Substitutions in a nanobody against an S4 domain protein

The target was an RNA-binding S4 domain-containing protein from Gammaproteobacteria.

Target sequence: MAQNTNVTITGEYIELNKLLKFESLVDSGGHAKQVIADGLVFVNGEVATQTRKKIINGDVVEFNGEYLRIHAN

Starting nanobody, numbered sequentially along the chain: QVQLQESGGGLVQPGGSLRLSCAASGSGLNIPLMGWYRQAPGKQRELVAAINNKGNTQYADSVKGRFTISRDNAKNTVYLQMNSLKPEDTAVYYCTAFDLKTKETYWGQGTQVTVSS

A model of the two together, with the target as the first chain:
Amino acid sequence: MAQNTNVTITGEYIELNKLLKFESLVDSGGHAKQVIADGLVFVNGEVATQTRKKIINGDVVEFNGEYLRIHAN
Amino acid sequence: QVQLQESGGGLVQPGGSLRLSCAASGSGLNIPLMGWYRQAPGKQRELVAAINNKGNTQYADSVKGRFTISRDNAKNTVYLQMNSLKPEDTAVYYCTAFDLKTKETYWGQGTQVTVSS
């Protein structure tokens, strides 16, 4: 059983903080910034270090039990 | 293409300990992230702990100080040492593995942990 959510983005990338808010995984941009700073977000298995890290097609983001697979149109 | 084999669940009294293990197997594995999730009846599944192949760890606030995640990269095996168990820790515990080659997250079948007097 795989627990992946497919997320379609409309540009070439989405910023990590905005992705977390768009998917309702955080309540605000400030909340997103805090969880990223706390090292609680993995991108492709590595701890994300930048609040506005560019997340692109094929990236997988993990936070708080959610795995987000990113697709760009 | 990744198979996960969990073990170590069971019934334990409050204050007791259990150690969960989960081995990932398959061809050409590249597993940078492994973890444990749990789901109690009537509740949403939640992250318990996660660990990447560089040793970075995460814990749910409810288990910090009581649970320790570790892994053996050579065996693609993750462990969860659960100490000071409480009735609210009662749940099915699922092992997870993210395989970078497929970009898929795989889940075990779950193992029951019951903490009861």

Every structure and every effect on binding described here was predicted by computation, and none was measured.

1. The first mutant carried K103E in CDR3. In the starting design, the initial parent, K103 lay against target V60, hydrogen-bonded to the backbone of target G58 and used its own backbone to bond to target R69. The mutant was predicted to bind far more weakly and could not be placed reliably on the target. Glutamate cannot donate a hydrogen bond to a backbone carbonyl as lysine can, and its charge may also have suited this acidic surface poorly.

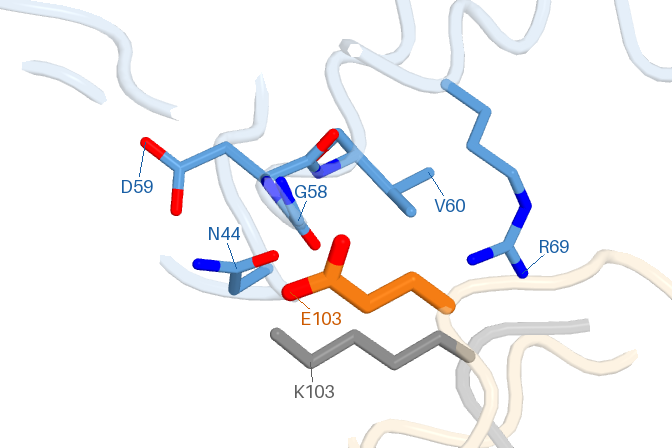
K103E laid onto the parent's pose, with the old side chain gray, the new one orange, and target N44, G58, D59, V60 and R69 blue. These views use one predicted model apiece and draw its polar contacts as dashes; only those that persist from model to model count as bonds in the text.

2. L100R replaced a CDR3 leucine that only grazed target N44. It was expected to reduce affinity sharply, and no dependable binding pose emerged. So faint an original contact did not explain the loss, though leucine may have helped to shape the loop.

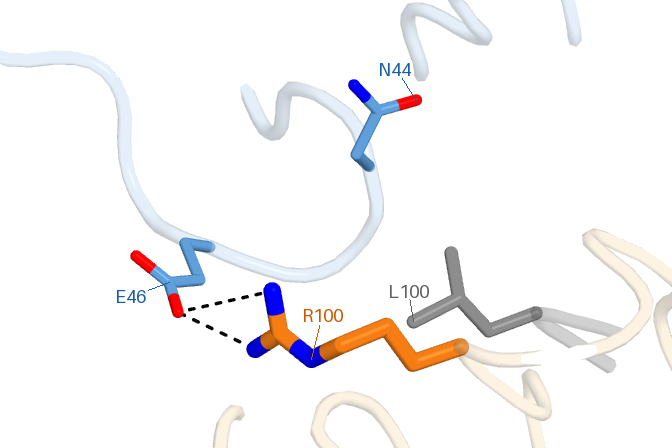
L100R beside target N44 and E46.

3. P32R/K103Y changed a CDR1 proline resting on target G45 and the lysine that reached target G58, V60 and R69. Much weaker binding was predicted, with the nanobody's position left uncertain. Crowding near target G45 or loss of the lysine's hydrogen bond could each have contributed.

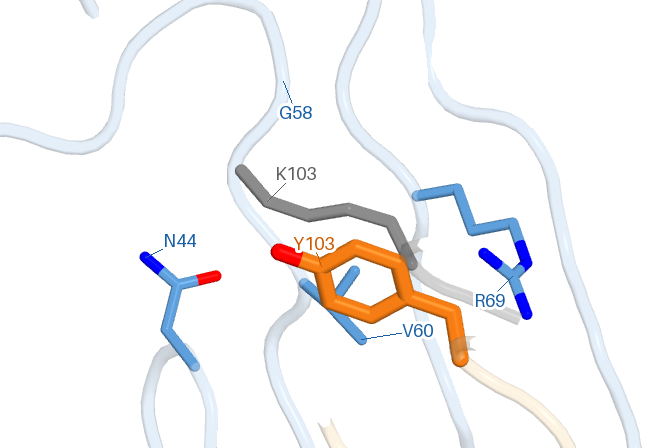
K103Y with target N44, G58, V60 and R69.

4. N52Y/E104T altered CDR2 N52, which touched target F42 and bonded to the backbone of target G45, and CDR3 E104, which formed a salt bridge with target R69. The pair was expected to reduce affinity greatly. No trustworthy complex was obtained, but threonine could not have kept the salt bridge, and tyrosine may have been too bulky.

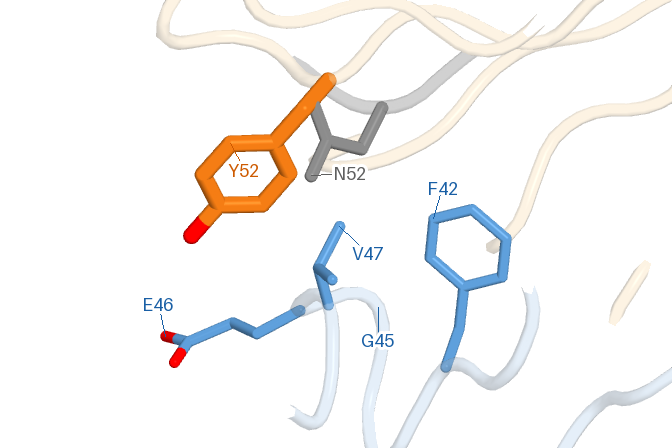
N52Y with target F42, G45, E46 and V47.

5. L33K/N56Y replaced a CDR1 leucine lying on target F42 and E62 and a CDR2 asparagine touching target V47. This mutant was predicted to bind more weakly, and its pose was unresolved. Placing a charge against the target's phenylalanine ring was a plausible cost, although the tyrosine's share was unknown.

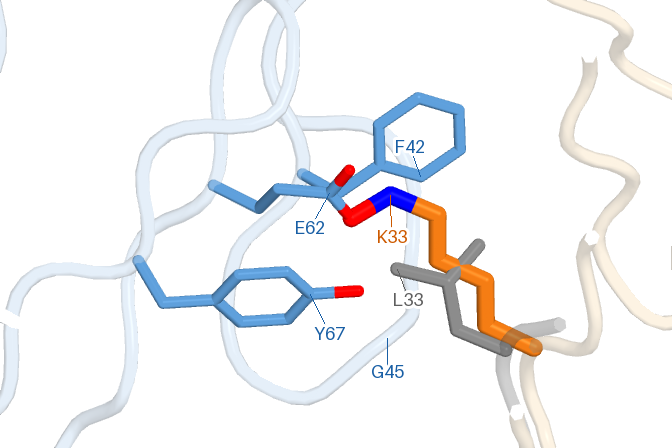
L33K with target F42, G45, E62 and Y67.

6. Q58Y/K103M changed CDR2 Q58, which bonded to the backbone of target G39 and L40 and leaned on target L40 and F42, along with the lysine beside target G58 and V60. Predicted binding was far weaker, again without a reliable pose. Methionine kept lysine's hydrocarbon reach but lacked its amine, and tyrosine lacked glutamine's amide, so either may have cost hydrogen bonds to the target backbone.

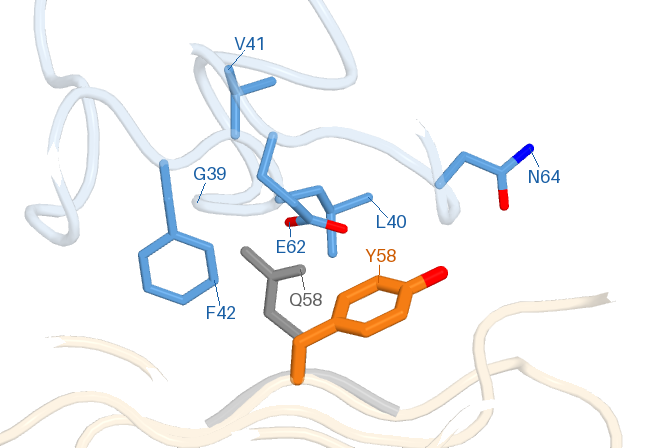
Q58Y laid onto the parent's pose, with target G39, L40, V41, F42, E62 and N64.

7. K101R/T105G lay within CDR3, where K101 had no lasting target contact and T105 sat against target Y67. The pair was expected to enhance affinity and became the parent. R101 remained free of steady contacts, while the G105 backbone bonded to target N4 and the nanobody shifted. In its framework, Y37 now touched target N64, R45 bonded to that residue's backbone, and L47 moved from target N64 to F42. Binder L33 left target E62, and binder N52 left target F42. Removing the threonine side chain may have allowed this reseating, but neither substitution was tested alone.

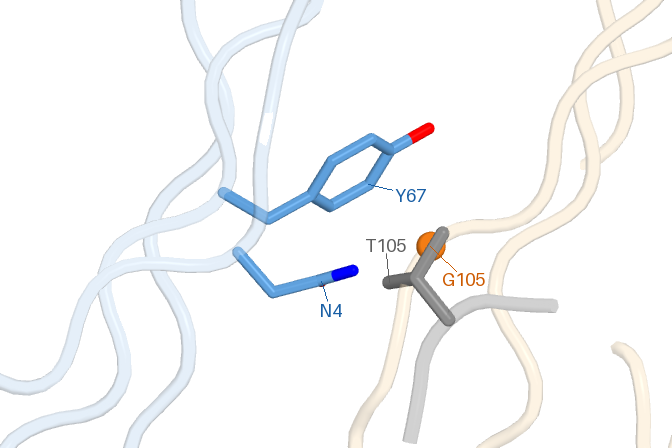
T105G with target N4 and Y67.

8. E104D shortened the acidic side chain that touched target N4 and paired with target R69. The mutant was predicted to bind more weakly and was set aside. Aspartate retained both interactions, so the contacts offered no clear explanation.

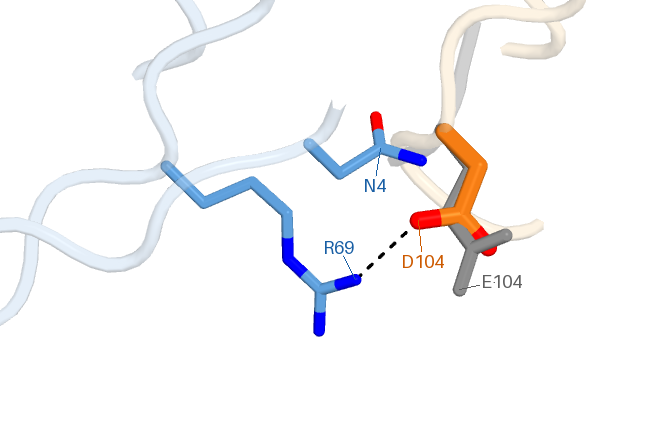
E104D with target N4 and R69.

9. E104K/G105T reversed the charge facing target R69 and restored threonine where the glycine backbone bonded to target N4. It was expected to reduce affinity severely, and the complex could not be modelled with confidence. Repulsion between lysine and arginine was a likely contributor, and threonine may have opposed the shifted pose.

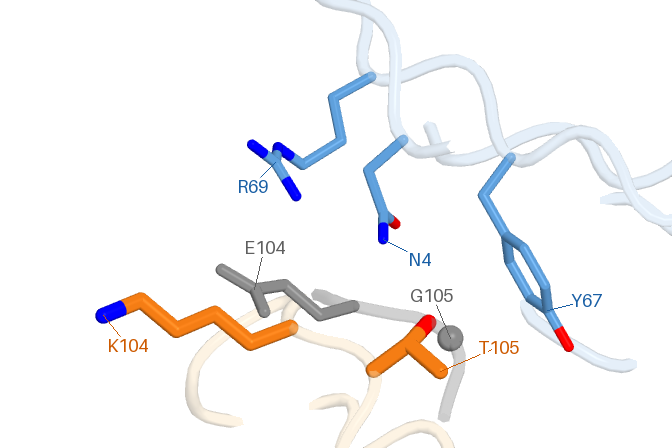
E104K/G105T with target N4, Y67 and R69.

10. P32H/K103N replaced the proline, now just brushing target N44 and G45, and the lysine contacting target G58 and V60. Weaker binding was predicted. H32 lay on target G45 and bonded to target E46, while N103 kept the contact with target V60 but lost the bond to target G58. Binder Q58 moved from target V47 to G39, and binder D61 approached the similarly charged target D38. The lost bond and this repulsion may have outweighed the histidine's new contacts.

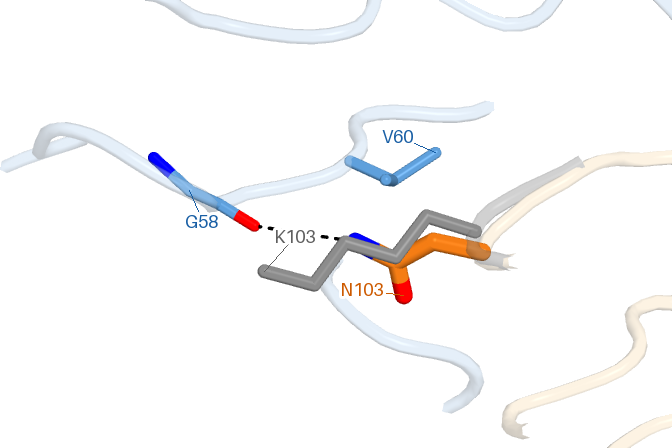
K103N with target G58 and V60.

11. K103L/G105T changed the lysine bonded to target G58 and the glycine bonded to target N4. This mutant was predicted to bind much more weakly and yielded no convincing pose. Leucine might have covered target V60 but could not supply the lysine's side-chain hydrogen bond. Any such cost was inseparable from that of restoring threonine.

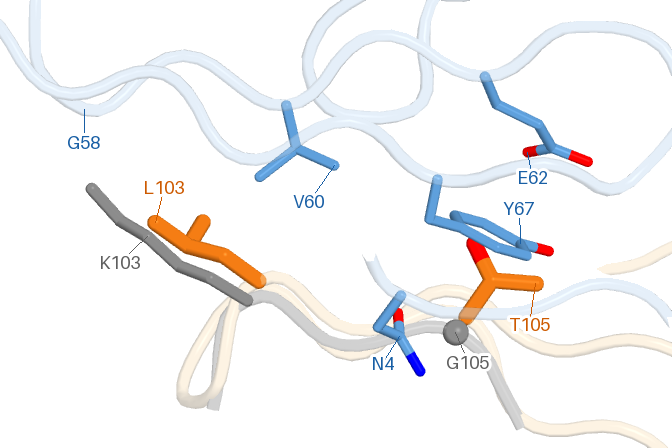
K103L/G105T laid onto the parent's pose, with target N4, G58, V60, E62 and Y67.

12. N53R/E104D combined a substitution at CDR2 N53, which had no persistent target contact, with shortening of the glutamate that met target N4 and R69. The mutant was predicted to bind more tightly, and both substitutions were carried forward. D104 kept the glutamate's contacts, and R53 found no steady partner. Because E104D alone had been unfavorable in the same parent, the gain pointed to N53R. The contacts did not explain it, though longer-range attraction to acidic target residues was possible.

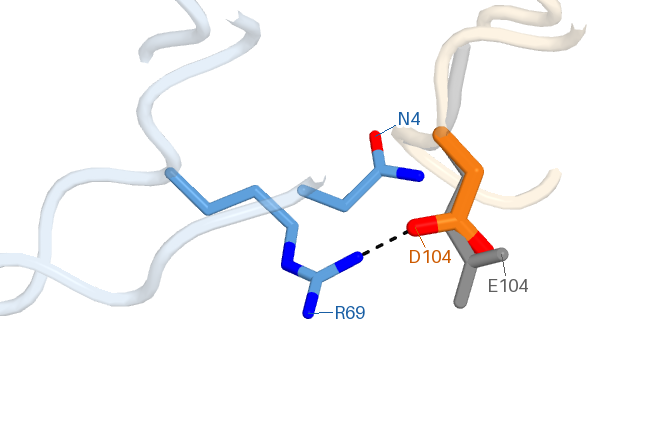
E104D, as part of N53R/E104D, with target N4 and R69.

13. P32G removed the CDR1 proline ring that rested on target G45. It was expected to enhance affinity and joined the parent. G32 made no steady target contact, but CDR3 adjusted: the T102 backbone bonded to target R69 and the K103 backbone to target N4 and R69, while D104 stopped packing against target N4. A smaller, more flexible residue in CDR1 may have let CDR3 settle more favorably.

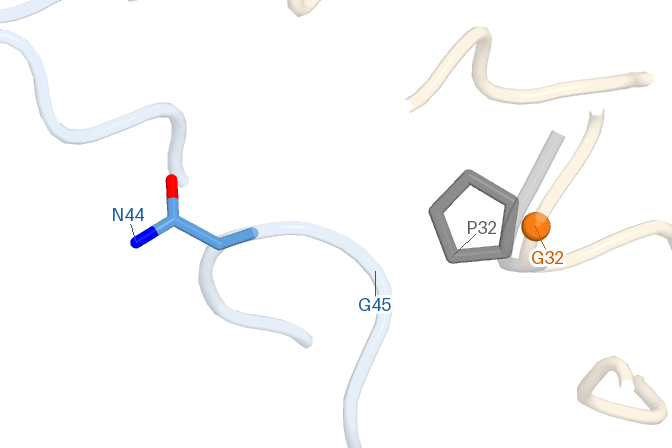
P32G with target N44 and G45.

14. N52H replaced the CDR2 asparagine, which by now hydrogen-bonded to target E46. Binding was predicted to be weaker. Histidine kept that bond and added packing against the same glutamate, so the contacts did not account for the decline. Its ring may have been harder to accommodate.

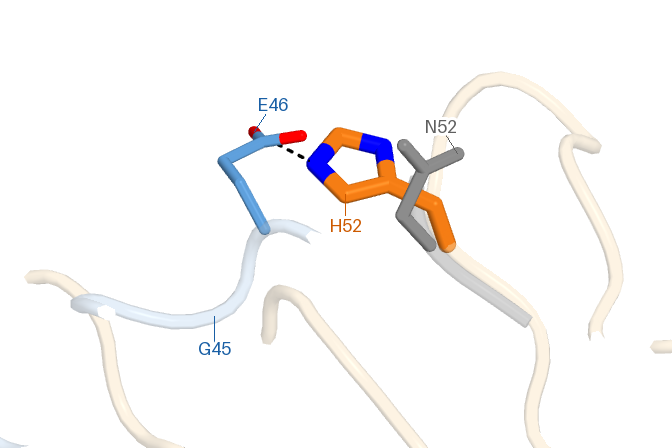
N52H with target G45 and E46.

15. L33D/L100Q exchanged the leucine covering target F42 and G45 and the leucine skimming target N44. The pair was expected to reduce affinity greatly. D33 still touched target F42 and G45 but brought negative charge near target E62, while Q100 only brushed target N44, G45 and E46. Binder L47 lost target L40 and F42, and binder Q58 also lost target F42. Repulsion may have unsettled this hydrophobic patch, although L100Q could also have mattered, given the result for L100R.

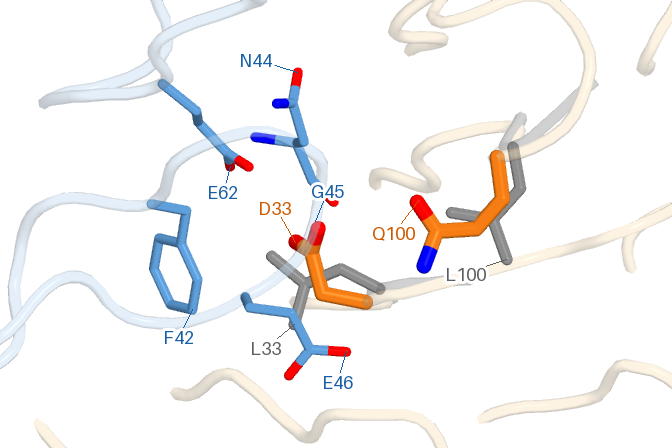
L33D/L100Q with target F42, N44, G45, E46 and E62.

16. N52S/L100I changed the asparagine bonded to target E46 and the leucine in marginal contact with target N44. The mutant was predicted to bind more weakly. Neither new residue held a steady target contact. Serine was probably too short to reach the glutamate, and isoleucine's branching may have altered CDR3.

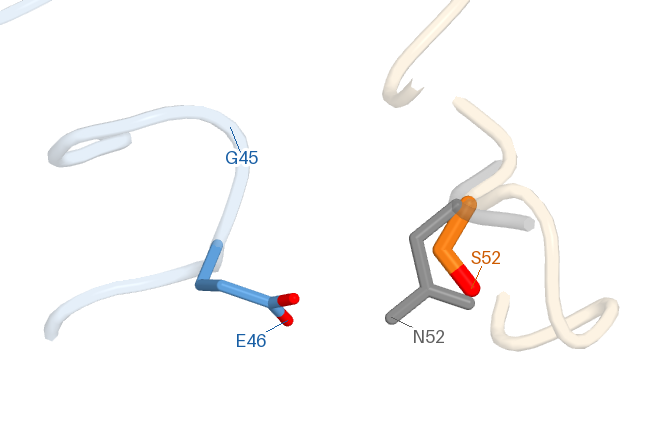
N52S with target G45 and E46.

17. L100K/G105S replaced the same leucine near target N44 and the glycine whose backbone now bonded to target N4 and the backbone of target Q3. Far weaker binding was predicted. K100 had no stable partner, and S105 lay against target Y67 without the glycine's hydrogen bonds. Binder W107 gained contact with target A2 and Y67, but binder F98 lost target Y67, binder L47 lost target L40, and binder T102 lost its bond to target R69. Even a small side chain at 105 may have displaced CDR3, though the lysine's effect was not separated.

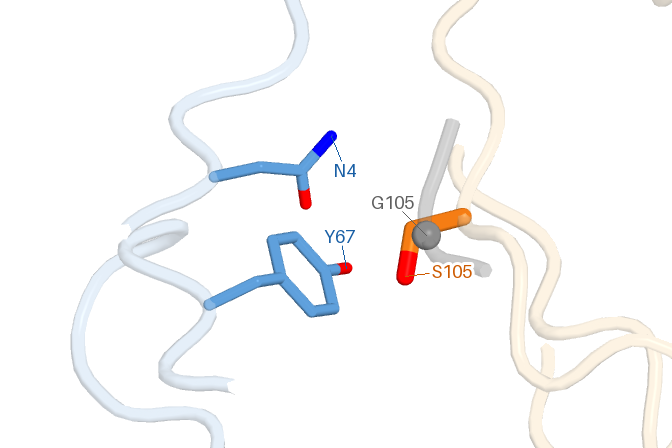
G105S with target N4 and Y67.

The best design was mutant 13, which carried P32G/N53R/K101R/E104D/T105G. It was predicted to bind far more tightly than the starting nanobody, with a confidently modelled interface.

Final sequence: QVQLQESGGGLVQPGGSLRLSCAASGSGLNIGLMGWYRQAPGKQRELVAAINRKGNTQYADSVKGRFTISRDNAKNTVYLQMNSLKPEDTAVYYCTAFDLRTKDGYWGQGTQVTVSS

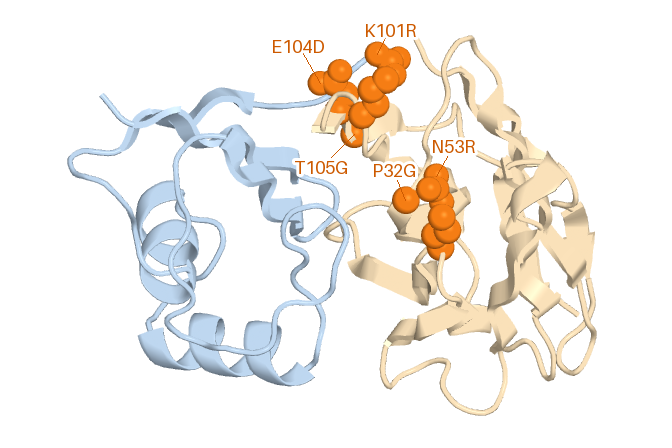
The final complex, with the target pale blue, the nanobody pale orange and the side chains that differ from the start as orange spheres.

The predictions favored a binder that covered target F42 with uncharged, mostly hydrophobic side chains, here L33, L47, A50 and Q58. Binder aromatics extended that surface, with F98 over target V60 and Y67, Y37 bonded to target E62, and Y106 and W107 against the target's N-terminus, although none of these aromatics was varied. The preferred polar residues were asparagine at 52 facing target E46, lysine at 103 reaching the target G58 backbone, and an acid at 104 paired with target R69, where aspartate offered no advantage by itself.

The models also favored glycine at binder positions 32 and 105, apparently allowing the CDR3 backbone to bond to target Q3, N4 and R69, though 105 was never changed alone. Arginine at 53 and leucine at 100 were preferred despite little or no direct contact. The predictions argued against charge at 33, larger rings at 52, loss of the acid at 104, side chains at 105 and replacement of L100 or K103, with the caution that much of this evidence came from paired substitutions.